Side-chain choices for a nanobody against a bacterial response regulator

The surface covered by this nanobody consists mainly of two helices and their neighbouring loops, where glutamates lie among leucine, methionine and valine side chains. It belongs to a bacterial two-component system response regulator.

Target sequence: MDIKRSLLIIDDEPSITKILEHFLKKDFNVIIKSDGSEGMLWLEEGNHADLIIADLHMPNLSGKEFLKVTKASNLYSEIPIIILSGSDESSERIQCLNLGADDFMVKPFNPMEVHAKINAILRRAKRYS

Starting nanobody: QVQLVESGGGLVQAGGSLRLSCAASGFTVGDRNMAWFRRAPGKEREFVAAILRIEGLTFYTDSVKGRFTISRDHAKNTVSLQMNSLRPEDTAVYYCATSKKSDTWAYWGQGTRVTVSA

Numbering runs sequentially along each chain and follows no antibody scheme. All structures and binding outcomes here are computer predictions, with nothing measured. Each design is made from the best so far, the incumbent, and compared with it.

We begin in CDR2 with Phe59Leu, and the complex is predicted to hold together far more tightly than with the starting design. Phenylalanine lies against target Met40, Leu61, Glu65 and Val69. Leucine gives up Glu65 but keeps the hydrophobic partners, which suggests that a smaller, branched side chain fits this patch more comfortably. The variant becomes the incumbent.

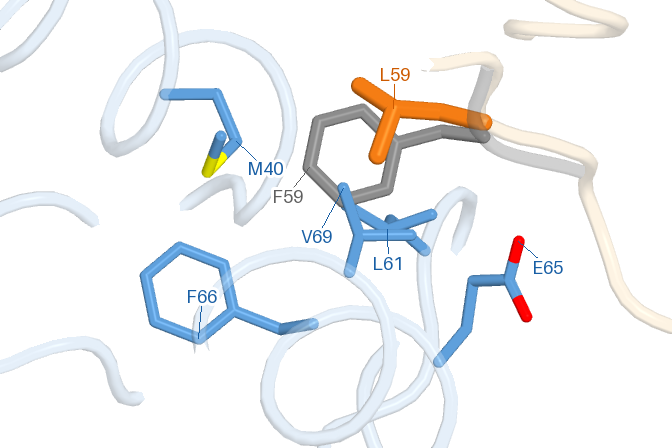
Phe59Leu, with the old side chain gray, the new one orange, and target Met40, Leu61, Glu65, Phe66 and Val69 blue. Here and below, any dashes link polar atoms that lie close in one sampled model; the text goes by what most predictions agree on, which may be fewer bonds.

Under Ser99Asn, in CDR3, predicted binding is improved. Both side chains touch target Leu41, but the longer asparagine also donates a hydrogen bond to target Glu45, a likely source of the gain. Binder Thr104 also comes into contact with target Glu38. The edit is carried forward.

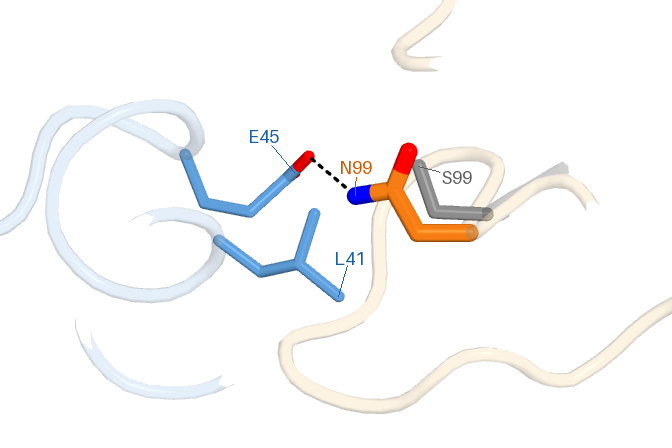
Ser99Asn beside target Leu41 and Glu45.

Following Leu52Asp, in CDR2, computed binding is greatly reduced. Leucine rests against target Met40 and Glu44, whereas the variant cannot be placed reliably on the target. Aspartate presumably removes a nonpolar contact while bringing negative charge next to that glutamate.

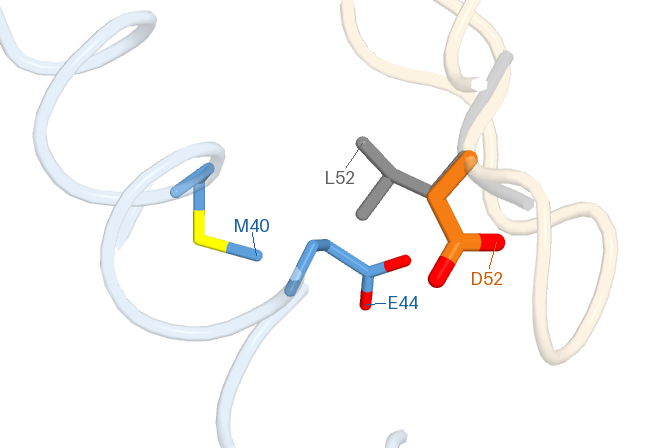
Leu52Asp laid onto the earlier design's pose, with target Met40 and Glu44.

Between the incumbent and the CDR1 variant Asn33Arg, the better predicted binder is the incumbent, by far. Asparagine sits against target Leu41 and Glu44, and with arginine no dependable complex emerges. A positive charge looks attractive near glutamates, but this side chain may simply be too long for the space.

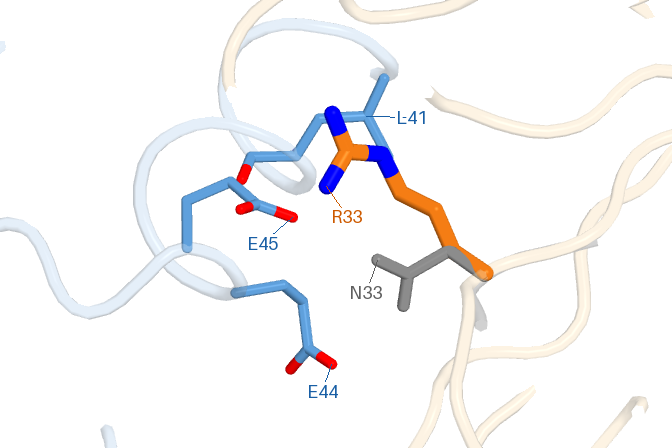
Asn33Arg superimposed on the earlier design's pose, with target Leu41, Glu44 and Glu45.

The next design pairs Leu59Trp with Trp105Gln in CDR3. As I read the prediction, it is a large loss for binding. In the incumbent, Leu59 meets target Met40, Leu61 and Val69, while Trp105 covers target Ser37 and Leu41 and hydrogen-bonds to that serine. The variant's placement is uncertain. Crowding at 59, loss of the ring at 105, or both could be responsible.

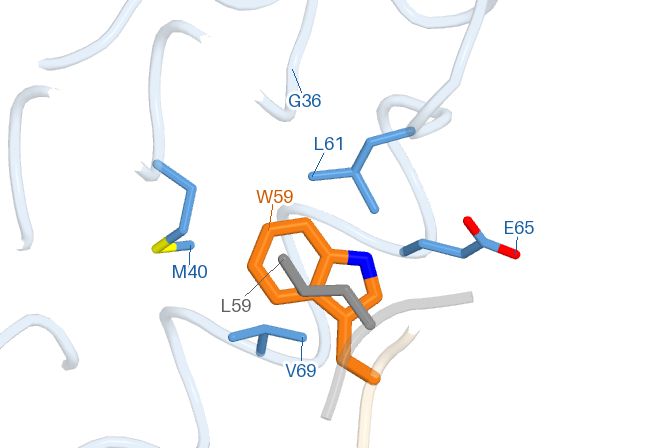
Leu59Trp among target Gly36, Met40, Leu61, Glu65 and Val69.

With Asn33Asp in place, predicted binding falls. Aspartate retains the contacts with target Leu41 and Glu44, and binder Asp103 now also reaches Leu41. However, the new carboxylate lies near target Glu44 and Glu45. Because the shape hardly changes, repulsion is the likeliest explanation.

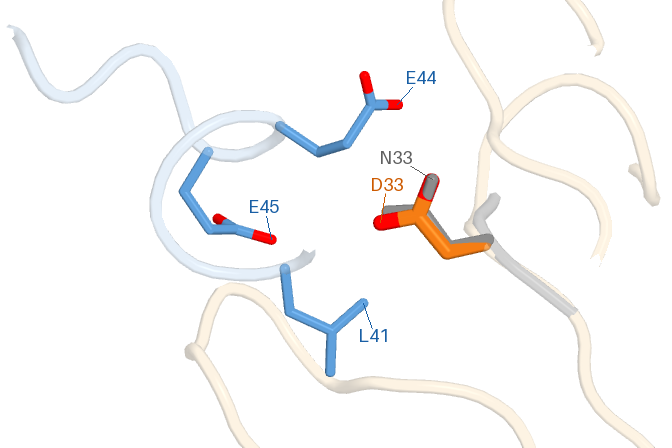
Asn33Asp beside target Leu41, Glu44 and Glu45.

The Leu52Arg variant is expected to form a much weaker complex than the incumbent. Leucine's contacts with target Met40 and Glu44 give way to no trustworthy arrangement. Both charges have now fared badly here, suggesting that this position needs an uncharged side chain with nonpolar surface.

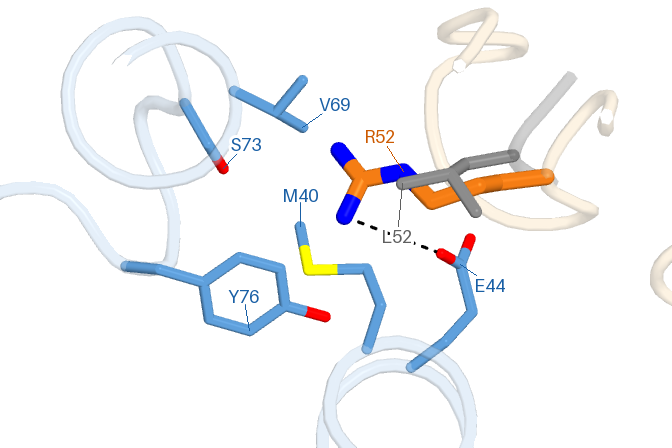
Leu52Arg with target Met40, Glu44, Val69, Ser73 and Tyr76.

Under Asn33Pro, modelled binding is impaired. Proline keeps the contact with target Leu41 but loses Glu44, and a new hydrogen bond from binder Glu55 to target Asn74 does not make up the difference. Proline lacks the side-chain amide and constrains the backbone, and either could matter.

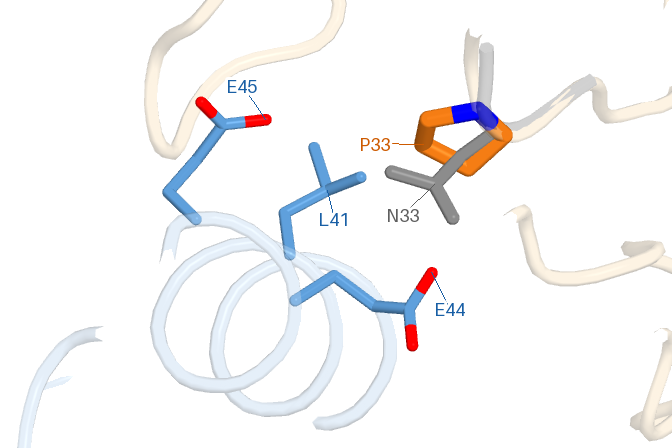
Asn33Pro beside target Leu41, Glu44 and Glu45.

Following Asn99Gln, predicted binding is sharply reduced. Asparagine touches target Leu41 and hydrogen-bonds to Glu45, but the glutamine variant finds no convincing position on the target. The two share an amide and differ by one methylene, so the requirement appears to be one of reach.

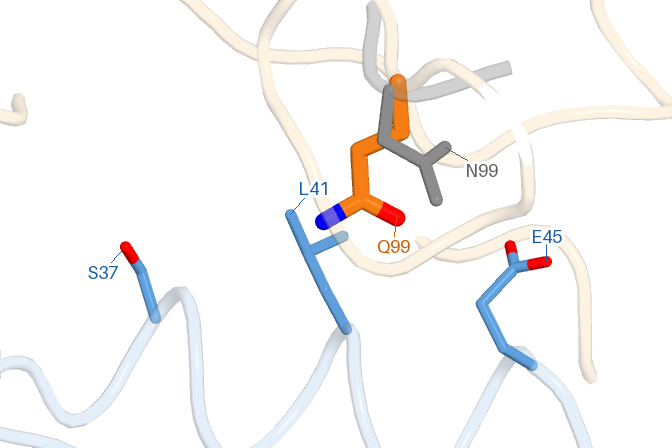
Asn99Gln laid onto the earlier design's pose, with target Ser37, Leu41 and Glu45.

Of the incumbent and the CDR3 variant Thr104His, neither is clearly the better predicted binder. Histidine leans on target Glu38 just as threonine does, and its ring seems to add nothing. The incumbent stays, still carrying only Phe59Leu and Ser99Asn.

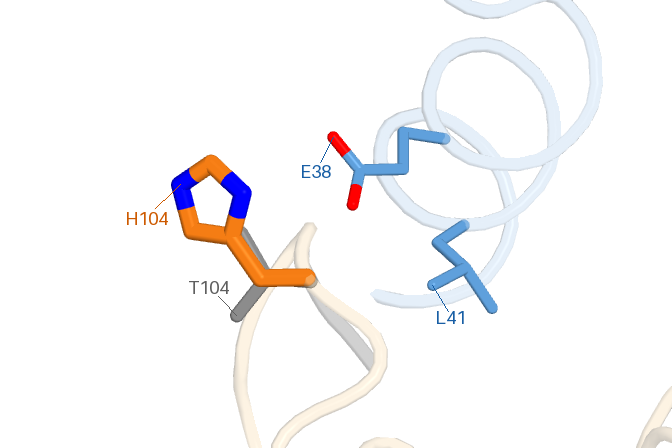
Thr104His with target Glu38 and Leu41.

Now take Leu52Tyr and Ile54Arg together in CDR2. I read the pair as a predicted gain for binding. Tyrosine keeps leucine's contacts with target Met40 and Glu44, adds Leu41, and hydrogen-bonds to the backbone of target Ser37. Arginine does what isoleucine does, touching target Glu44 and Leu75 and bonding to Glu44 through its own backbone.

Elsewhere, binder Asn33 gains a hydrogen bond to target Glu45, and binder Leu57 and Leu59 reach target Tyr76 and Glu65 respectively. Binder Phe47 loses its backbone hydrogen bond to target Asn60. The tyrosine's contacts change more than the arginine's, but neither edit is tested alone, so the credit belongs to the pair. Both enter the incumbent.

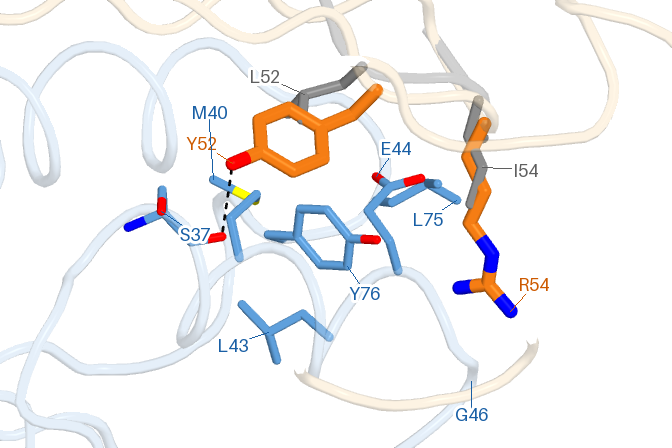
Leu52Tyr and Ile54Arg with target Ser37, Met40, Leu43, Glu44, Gly46, Leu75 and Tyr76.

With Leu59Trp alone, the complex is predicted to be far less tight than the new incumbent's. Leucine here touches target Leu61, Glu65 and Val69, and tryptophan adds Gly36, Met40 and Phe66. More contact need not mean a better fit. Since phenylalanine also does much worse than leucine, aromatic bulk probably overfills this site.

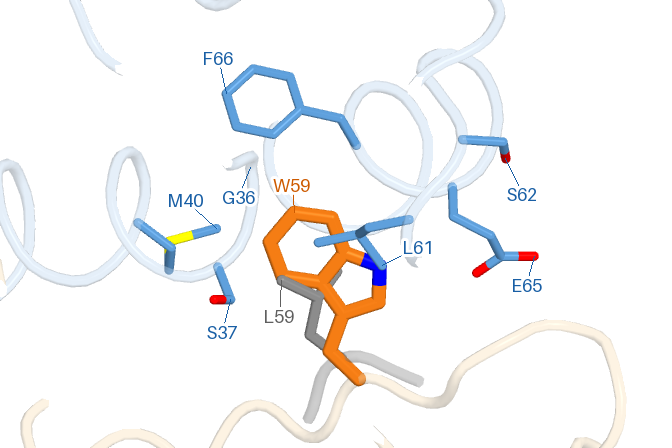
Leu59Trp among target Gly36, Ser37, Met40, Leu61, Ser62, Glu65 and Phe66.

Under Tyr52Val combined with Leu59Arg, computed binding is severely impaired, and no reliable bound structure results. Valine cannot supply tyrosine's hydrogen bond to target Ser37, and arginine would bring length and charge to leucine's place by target Leu61 and Val69. Either edit might account for the loss.

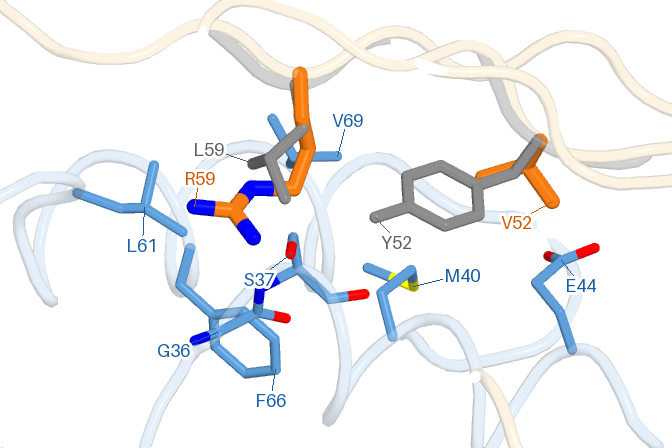
Tyr52Val and Leu59Arg laid onto the earlier design's pose, with target Gly36, Ser37, Met40, Glu44, Leu61, Phe66 and Val69.

Following Thr104Ser, predicted binding is essentially unaltered. Threonine rests against target Glu38, while serine only grazes Glu38 and Leu41. The missing methyl group apparently contributes little, and the incumbent is retained.

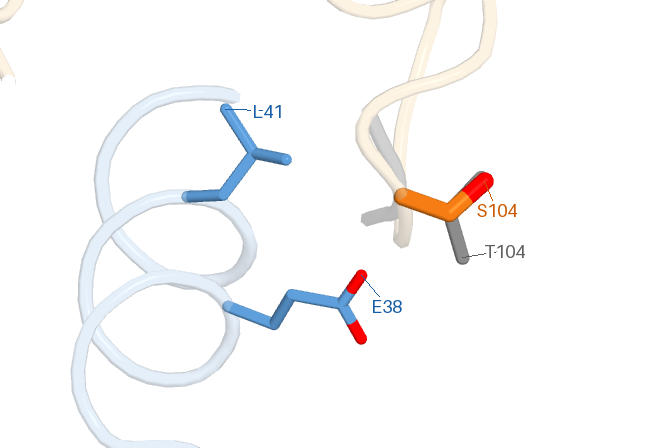
Thr104Ser with target Glu38 and Leu41.

Between the incumbent and Thr104Asn, the prediction favors neither, so threonine stays. Asparagine merely brushes target Glu38 and Leu41. In the binder's framework, Thr61 gains contact with target Asn60 and Asp62 forms a backbone-to-backbone hydrogen bond with it, without evident net benefit.

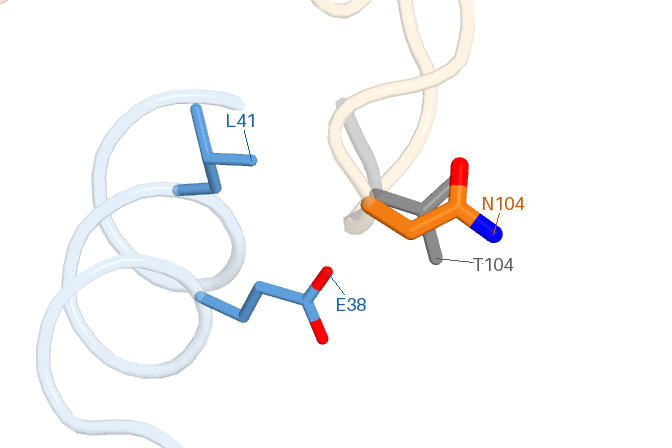
Thr104Asn with target Glu38 and Leu41.

Arg54Ser is, as I see it, a non-event for predicted binding, and is not kept. Serine trades arginine's packing against target Glu44 and Leu75 for a side-chain hydrogen bond to Glu44. The backbone hydrogen bond to that glutamate persists with isoleucine, arginine and serine, which may explain the tolerance.

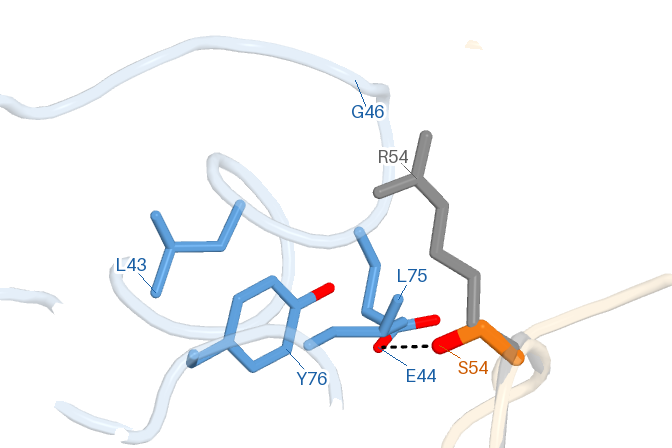
Arg54Ser with target Leu43, Glu44, Gly46, Leu75 and Tyr76.

With Tyr52Met and Arg53Lys in place, predicted binding stays about level. Methionine covers target Met40, Leu41 and Glu44 but lacks the bond to Ser37. Lysine keeps its own backbone's bond to target Glu44, and replaces arginine's bond to that residue's backbone with a salt bridge to Glu45. Binder Phe47 regains its bond to target Asn60, while binder Leu59 and Trp105 lose touch with target Glu65 and Glu38 respectively. These changes may offset one another, and the incumbent stands.

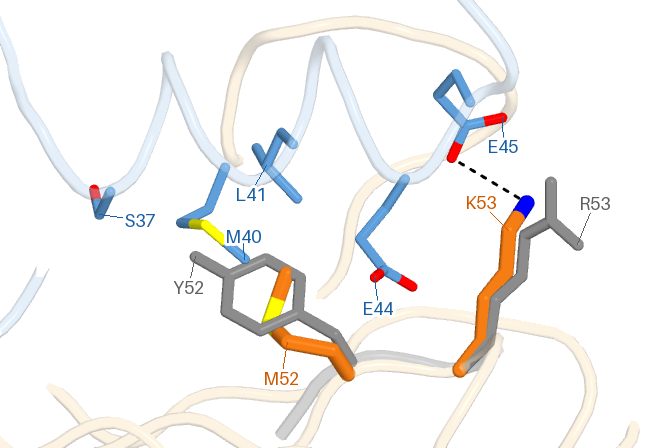
Tyr52Met and Arg53Lys with target Ser37, Met40, Leu41, Glu44 and Glu45.

The best design overall carries Leu52Tyr, Ile54Arg, Phe59Leu and Ser99Asn. Its interface is modelled with confidence, and it is predicted to bind far better than the start.

Final nanobody: QVQLVESGGGLVQAGGSLRLSCAASGFTVGDRNMAWFRRAPGKEREFVAAIYRREGLTLYTDSVKGRFTISRDHAKNTVSLQMNSLRPEDTAVYYCATNKKSDTWAYWGQGTRVTVSA

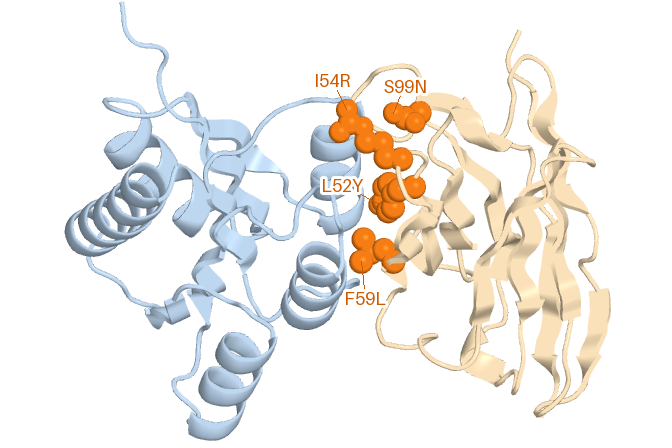
The whole final complex, with the target pale blue, the binder pale orange, and side chains that differ from the start as orange spheres.

For this target, the predictions favor well-sized, uncharged side chains against the two helices. Binder position 59 prefers leucine to aromatic rings beside target Leu61 and Val69. Position 52 suits a largely nonpolar residue over target Met40 and Leu41, with tyrosine and methionine doing best, though each is seen only alongside another edit. Positions 33 and 99 favor asparagine, a short neutral amide that can touch target Leu41 and bond to Glu45. Binder Trp105 also lies across target Ser37 and Leu41, but its contribution is never isolated. Positions 54 and 104 accept some variety.

The predictions argue against either charge at 52, extra bulk at 59, a longer amide at 99, and arginine, aspartate or proline at 33. Although the surface is acidic, they favor a close fit over simply adding positive charge.